# Side-chain swaps in a minibinder for a Streptomyces TetR family regulator

The target is a TetR family transcriptional regulator C-terminal domain-containing protein from an unclassified Streptomyces.

Target sequence: MAHYLAGAVDDDRDTCIARYELFLEVARRPHLRPALDAWGDAQRRAFAVELAAAGADDPEGDAAHLLTLLNGLILEQLAAPEPDFERTRLRPAIERYLVGPGSGGAM

Starting binder: MTDEEIDELAKELREALKKSLEKFGEAVKKEILEVKENAKKMDDEEYKEELQILYGMASILNKILKDSDISYEDIREILKKIRNA

Folding the sequences together gives this model.
Amino acid sequence: MAHYLAGAVDDDRDTCIARYELFLEVARRPHLRPALDAWGDAQRRAFAVELAAAGADDPEGDAAHLLTLLNGLILEQLAAPEPDFERTRLRPAIERYLVGPGSGGAM
Amino acid sequence: MTDEEIDELAKELREALKKSLEKFGEAVKKEILEVKENAKKMDDEEYKEELQILYGMASILNKILKDSDISYEDIREILKKIRNA
Repeated sequence: MAHYLAGAVDDDRDTCIARYELFLEVARRPHLRPALDAWGDAQRRAFAVELAAAGADDPEGDAAHLLTLLNGLILEQLAAPEPDFERTRLRPAIERYLVGPGSGGAM
Repeated sequence: MTDEEIDELAKELREALKKSLEKFGEAVKKEILEVKENAKKMDDEEYKEELQILYGMASILNKILKDSDISYEDIREILKKIRNA
């Protein structure tokens, strides 16, 4: 997954930016929020299946937290690109979350 | 998981992603139609700006939806790699 996300930022940068612009515009249009939530739930569910297959104890909670973390990293990379994003930022962040203290339980 | 179970799950996940994006696009299209029906109640610049924003949203959603077919094959390959690891 980290390789796919790095490719999306570097190779399909305009679509990646547009996705976040869409998200922010829904914040100004509350009647569209149920549609955004449904799409977000579908994305989280797909990611939770991947995490469950990897042995996560709380796949749905872990998916929600990791997607939040990864969106933050992607936004930072879009604003201030650094080389080797996948190896230096994405992979370490995922690994630290999955093996670090408080994974899935910090709330 | 068997190959059949992986295929079924990948189809279910892709269909849920695709349907949610389609419903999102439908909600935006409905708002475009409502703005057009209420055009007389809006200043000309306000009307034009509102449509530009909404058409932009529809364009982004169409592009994401088009790219979702590629995501099905990626989901399927990821699930197979996880099973085989």

Every structure and binding outcome here comes from computation, with no experimental measurement behind it.

## I53Y

Ile53, in the binder's second helix, packs against the target's Glu25. Does I53Y bind more tightly or more loosely than the starting design, our first running best?

Far more loosely, the prediction says. The variant has no reliable pose, so its contacts cannot be read. A long tyrosine ring may not fit where the compact isoleucine does.

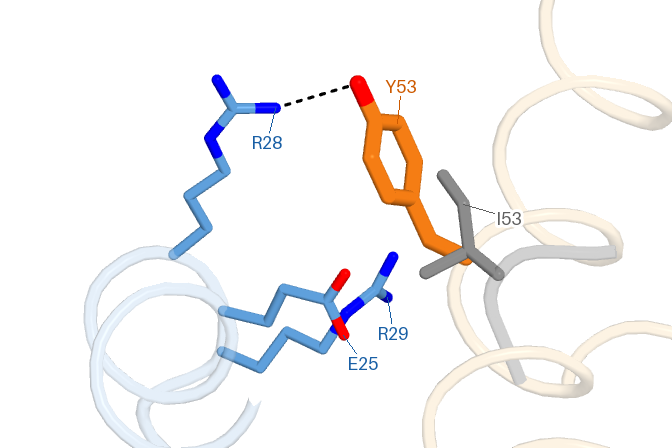
I53Y near the target's Glu25, Arg28 and Arg29, with the old side chain in gray, the new one in orange and target residues in blue. Dashes in these pictures mark polar contacts in a single prediction; the description keeps to bonds found in a majority of the models.

## K63R

Further along that helix, Lys63 rests on the target's Thr15. What does K63R do to the interaction?

Nothing notable; the modelled interaction holds. Arginine also rests on Thr15, and one long, positive side chain seems to serve as well as the other. The running best keeps its lysine.

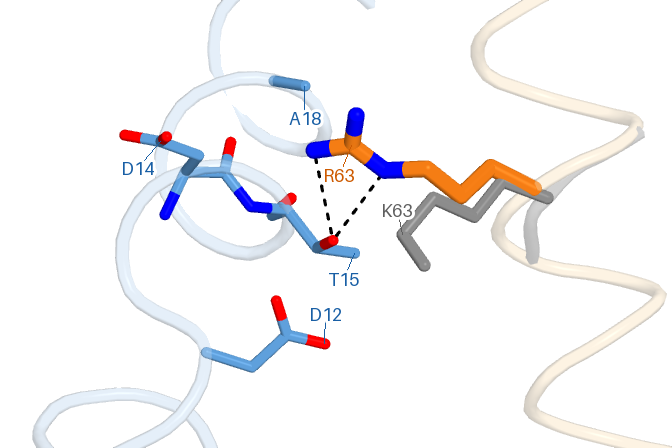
K63R with the target's Asp12, Asp14, Thr15 and Ala18.

## I64G

Next door, the binder's Ile64 lies against the target's Trp39. What is the impact of I64G on binding?

Negative, by the computation. Glycine makes no lasting contact with the target. The binder's Asp67 no longer sits close to the like-charged target Asp12, but any relief is probably outweighed by lost hydrophobic packing and by glycine's tendency to weaken helices.

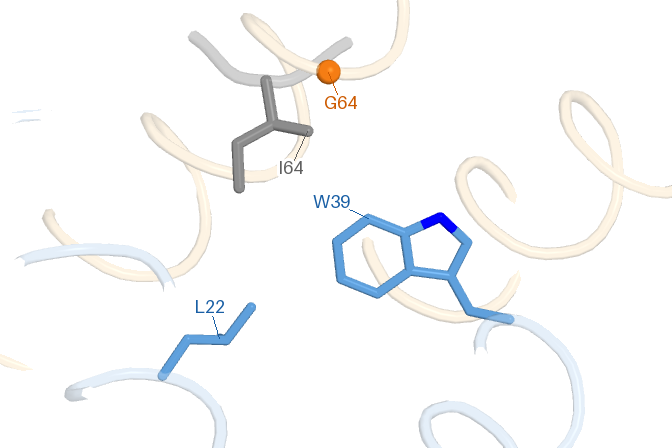
I64G with the target's Leu22 and Trp39.

## L9Q

Leu9, early in the binder's first helix, touches the target's Val49. How does L9Q compare with the running best in affinity?

It is predicted to outperform it. Glutamine still touches Val49, and contacts appear elsewhere: binder Ile60 with target Thr15, Tyr72 with Glu50, and Ile75 with Met1. The local contact does not explain the gain, which may come from a subtle resettling of the binder. L9Q is carried forward.

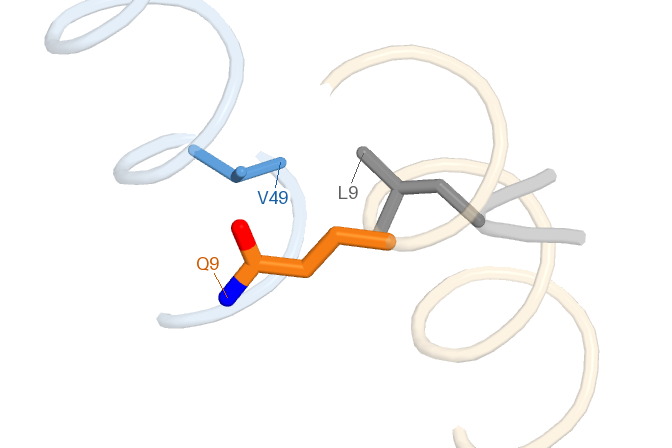
L9Q with the target's Val49.

## R76M

In the third helix of the running best, Arg76 packs against the target's Glu50 and forms a salt bridge with it. Is R76M a tighter or a looser binder?

Looser, in the model. Methionine cannot pair with a charge and finds no steady partner. The binder's Tyr72 also leaves target Glu50, while Ile75 leaves Met1 and Phe47. The salt bridge plausibly helps hold this helix in place, so arginine stays.

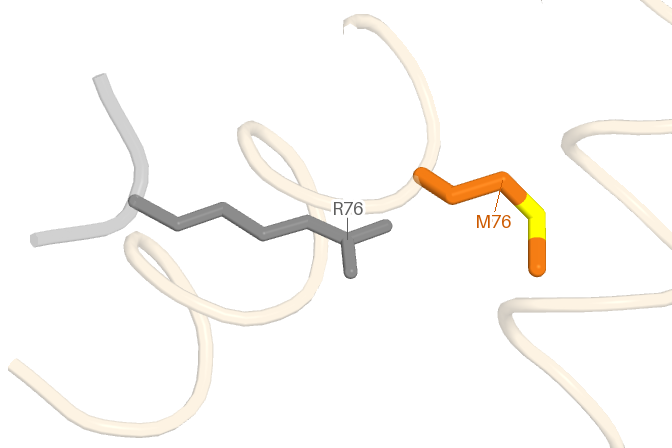
R76M, with the old binder laid onto the new pose and no target residue near enough to draw.

## M57E

Met57, midway along the binder's second helix, reaches the target's Leu22, Glu25 and Arg29. What happens to the interaction with M57E?

It is predicted to loosen sharply, and no trustworthy pose emerges. Although Arg29 could offer a charge partner, glutamate would bring a negative charge up against greasy Leu22 and acidic Glu25, a likely reason to keep methionine.

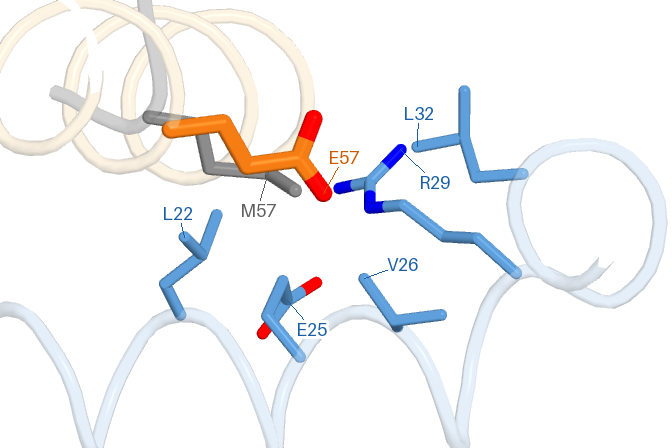
M57E laid onto the earlier design's pose, with the target's Leu22, Glu25, Val26, Arg29 and Leu32.

## V28L

Val28, in the binder's first helix, packs against the target's Leu32. What effect does V28L have on binding?

A strongly negative one, most likely. The modelled leucine only grazes Leu32, and distant contacts disappear: binder Ile60 with target Thr15, Tyr72 with Glu50, and Ile82 with Leu98. A larger side chain here may disturb how the helices sit, and the swap is dropped.

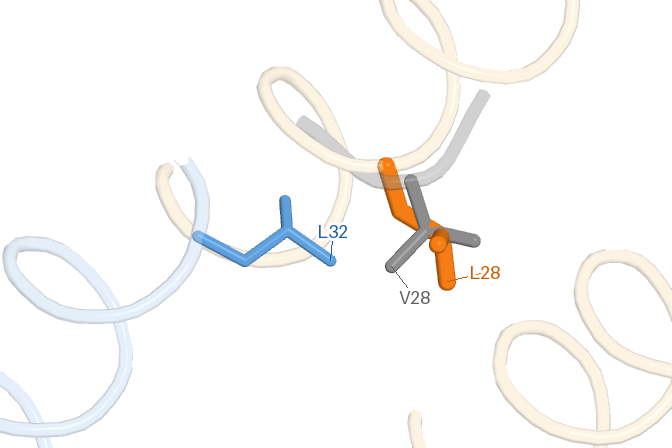
V28L with the target's Leu32.

## A16E

Ala16, also in the first helix, just brushes the target's Ala42. How does the affinity of A16E measure up to the running best?

The predictions match closely. Glutamate forms a salt bridge with the target's Arg45, and the binder's Ile75 picks up target Glu50, yet there is no clear benefit. The new charge pair may only repay the cost of drawing both groups away from water. Alanine stays.

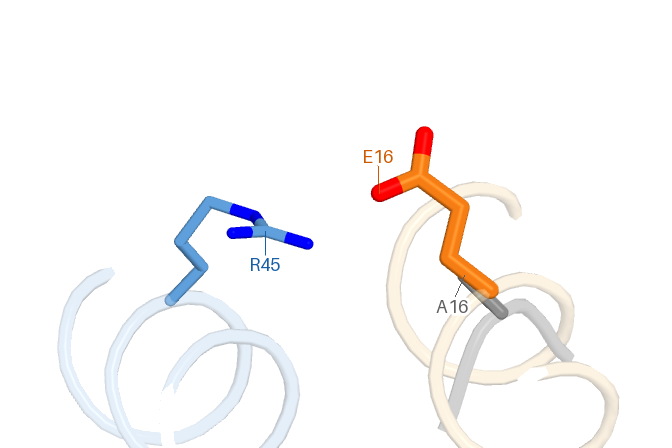
A16E with the target's Arg45.

## L21Q

The binder's Leu21, in the first helix, sits against the target's Trp39. Does L21Q bind more tightly or more loosely?

Much more loosely, according to the prediction, with no dependable pose. The same leucine-to-glutamine swap helped at position 9, but beside this broad aromatic ring a polar amide is probably a poor replacement for a hydrophobic side chain.

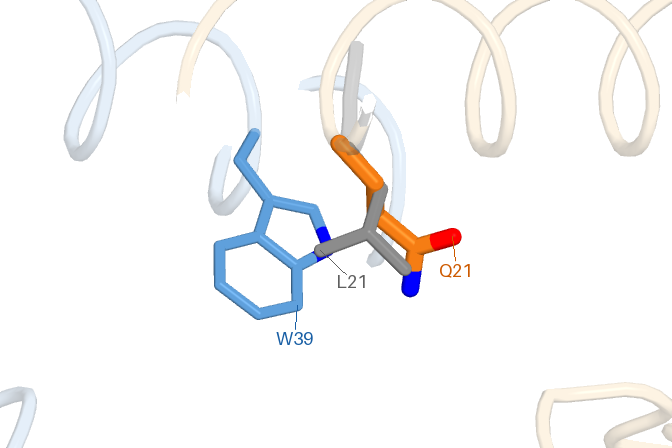
L21Q with the target's Trp39.

## L61V

Leu61, in the binder's second helix, packs against the target's Leu22. What does L61V do to the interaction?

It greatly loosens the computed interaction. Valine hardly reaches Leu22 and the pose shifts, parting binder Phe24 from target Trp39, Ile60 from Thr15, and Tyr72 from Glu50. Leucine's particular reach and shape seem to help seat the binder, and it is retained.

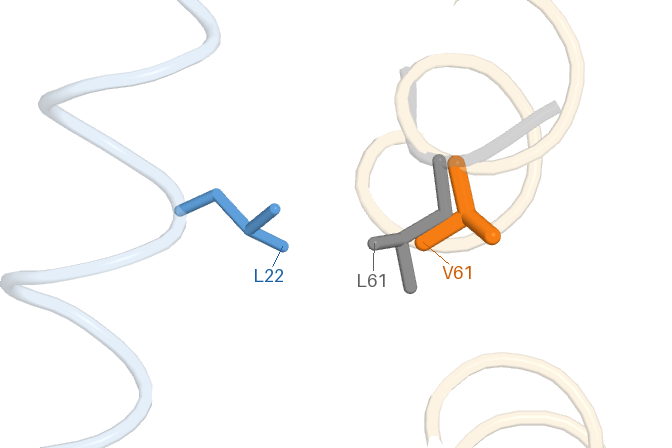
L61V with the target's Leu22.

## Y72M

Tyr72, in the binder's third helix, contacts the target's Phe47 and Glu50. How would we describe the impact of Y72M?

As negative, on the model's evidence. Methionine has no stable contact, and the binder shifts. Its Ile78 gains target Glu50 and Ile82 gains Ala53, but Ile75 loses Met1 and Phe47, and the Arg76 salt bridge to Glu50 breaks. The rigid ring may brace this helix better than a flexible chain, so tyrosine stays.

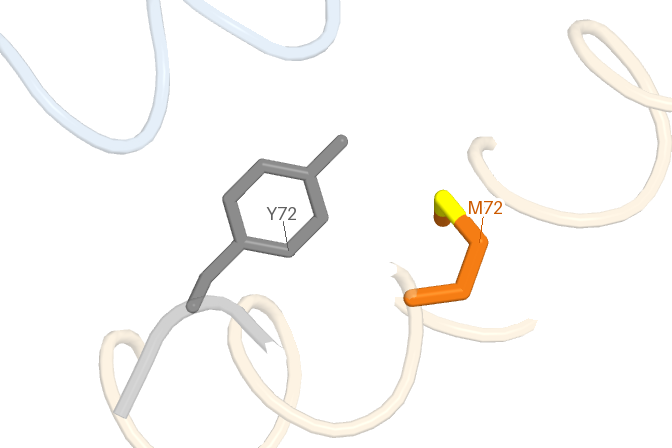
Y72M, with the old binder laid onto the new pose and no target residue within drawing range.

## L54W

The binder's Leu54, in the second helix, leans on the target's Arg29. How does L54W compare with the running best?

Its predicted affinity falls far short, and the model cannot place it with confidence. Tryptophan can stack on arginine, but this site may need a leucine-like shape that the large ring cannot supply.

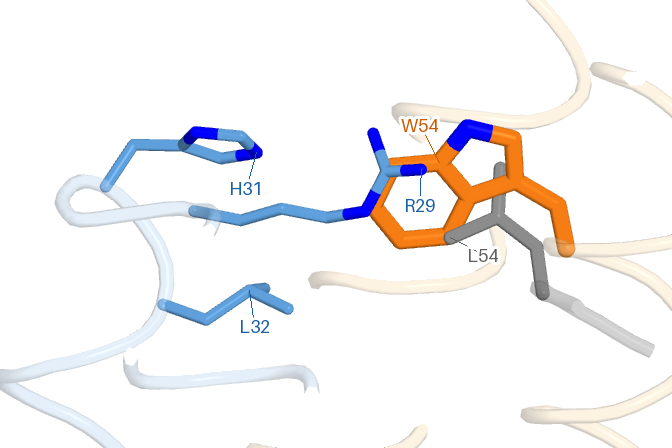
L54W with the target's Arg29, His31 and Leu32.

## L54M

Starting again from Leu54 and its contact with target Arg29, does L54M give tighter or looser binding?

Far looser, as computed. Methionine keeps the Arg29 contact, and the binder's Met57 gains target Leu32. However, binder Glu31 loses its salt bridge to Arg29, Ile60 loses Thr15, and Ile82 loses Leu98. Taken with the tryptophan result, this suggests that being hydrophobic is not enough here and that leucine's branched shape matters.

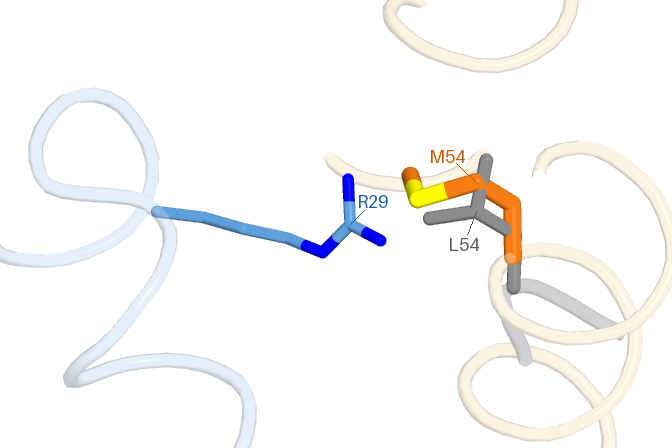
L54M with the target's Arg29.

## R83M

Near the end of the binder's third helix, Arg83 hydrogen-bonds to the backbone of the target's Gly55. What does R83M do to the interaction?

It is predicted to tighten it. Methionine gives up the hydrogen bond and settles against the target's Ala54, Gly55, Ala56 and Leu98, although binder Ile75 loses target Met1. This largely nonpolar patch probably rewards hydrophobic cover more than a polar bond. R83M joins L9Q in the running best.

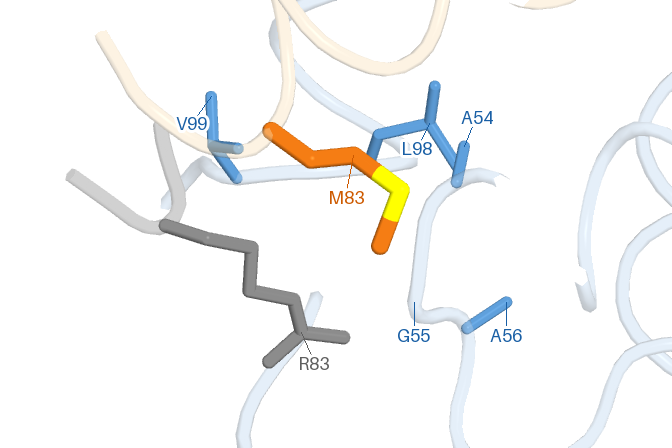
R83M, with the old binder laid onto the new pose, beside the target's Ala54, Gly55, Ala56, Leu98 and Val99.

## L79D

One helical turn earlier, the binder's Leu79 packs against the target's Glu50 and Leu51. What impact does L79D have?

A severely negative one, the model suggests. Aspartate holds no steady contact. Binder Met57 gains target Leu32, but Ile75 leaves Phe47, and Arg76 loses both its packing and its salt bridge with Glu50. A short acid is likely repelled by Glu50 and offers Leu51 little to pack on. Leucine stays.

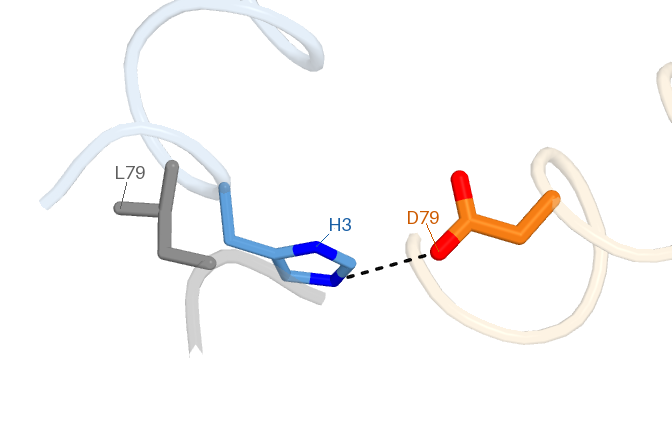
L79D, with the old binder laid onto the new pose, and the target's His3.

## I78A

In the running best, Ile78 of the third helix makes only glancing contact with the target's Met1. Where does I78A stand in affinity?

About level, by prediction. Alanine skims Met1 too, so the larger side chain apparently adds little to the interface. With no clear gain, the swap is not kept.

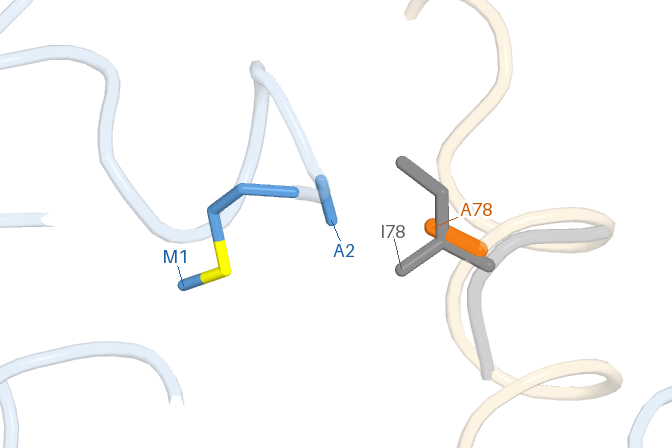
I78A with the target's Met1 and Ala2.

## V28I

The binder's Val28 now only lightly touches the target's Leu32. Does V28I bind more tightly or more loosely than the running best?

More loosely, in the prediction. Isoleucine's contact with Leu32 is just as faint, and binder Ile70 gains target Tyr4 while Ile75 regains Met1. These contacts do not explain the decline. Since leucine also did worse, the position may have little room for anything larger than valine, which stays.

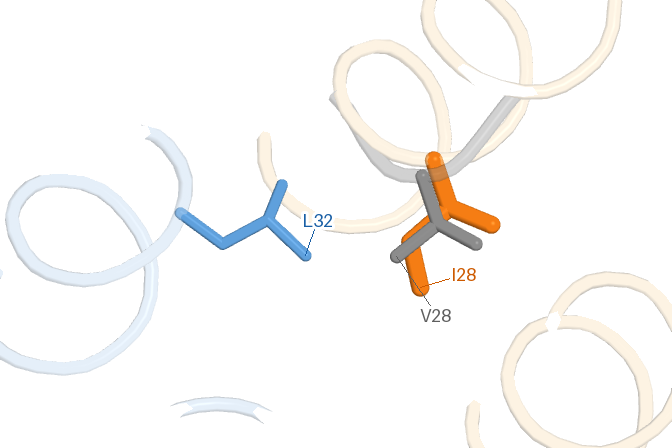
V28I with the target's Leu32.

## L61F

The binder's Leu61 still packs against the target's Leu22. What happens to the interaction with L61F?

It loosens greatly in the model. Phenylalanine touches Leu22 and binder Ile75 regains target Met1, but the binder's Phe24 loses its own contact with Leu22. The new ring may crowd it out. Both a smaller and a larger residue fare much worse here, which points to a close fit around leucine.

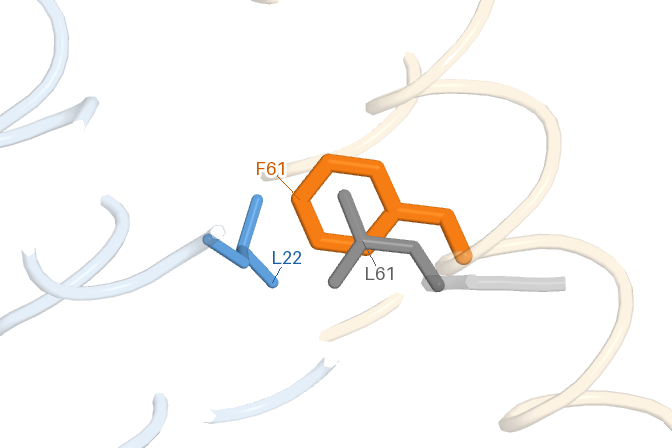
L61F with the target's Leu22.

## The resulting design

The best design overall is L9Q/R83M. It is predicted to bind far better than the start, with a confidently modelled interface.

Final binder: MTDEEIDEQAKELREALKKSLEKFGEAVKKEILEVKENAKKMDDEEYKEELQILYGMASILNKILKDSDISYEDIREILKKIMNA

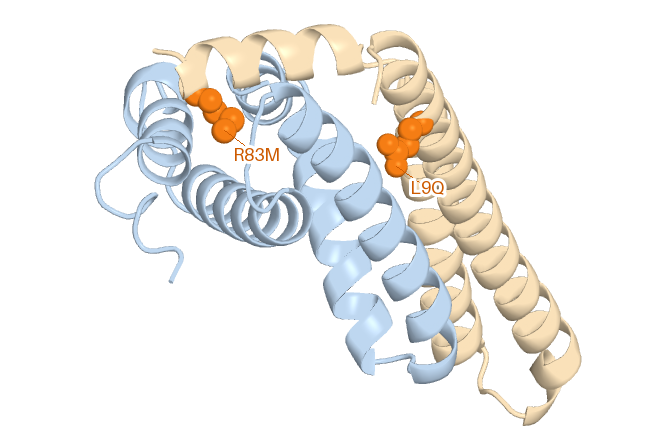
The whole final complex, with the target in pale blue, the binder in pale orange and the side chains that differ from the start as orange spheres.

## What this target wants from a binder

The predictions favor close-fitting hydrophobic side chains around the target's Leu22 and Trp39, supplied by the binder's Leu21, Phe24, Met57, Ile60, Leu61 and Ile64. Phe24 and Ile60 were never swapped, so their roles rest on modelled contacts alone. Beside target Glu25 and Arg29, the models prefer the binder's Ile53 and Leu54, with its Glu31 and Glu50 forming salt bridges to Arg29.

On the binder's third helix, they favor tyrosine at 72, arginine at 76 to pair with target Glu50, leucine at 79 against target Leu51, and methionine at 83 for the patch around target Ala54 and Leu98. Binder position 9 does better with glutamine than leucine, while 16, 63 and 78 tolerate the swaps tried without clear benefit.

The predictions argue against polar or acidic replacements at binder positions 21, 57 and 79, glycine at 64, extra bulk at 28 and 53, and reshaping the leucines at 54 and 61. At these packed sites, they favor a side chain that matches the space in shape as well as chemistry.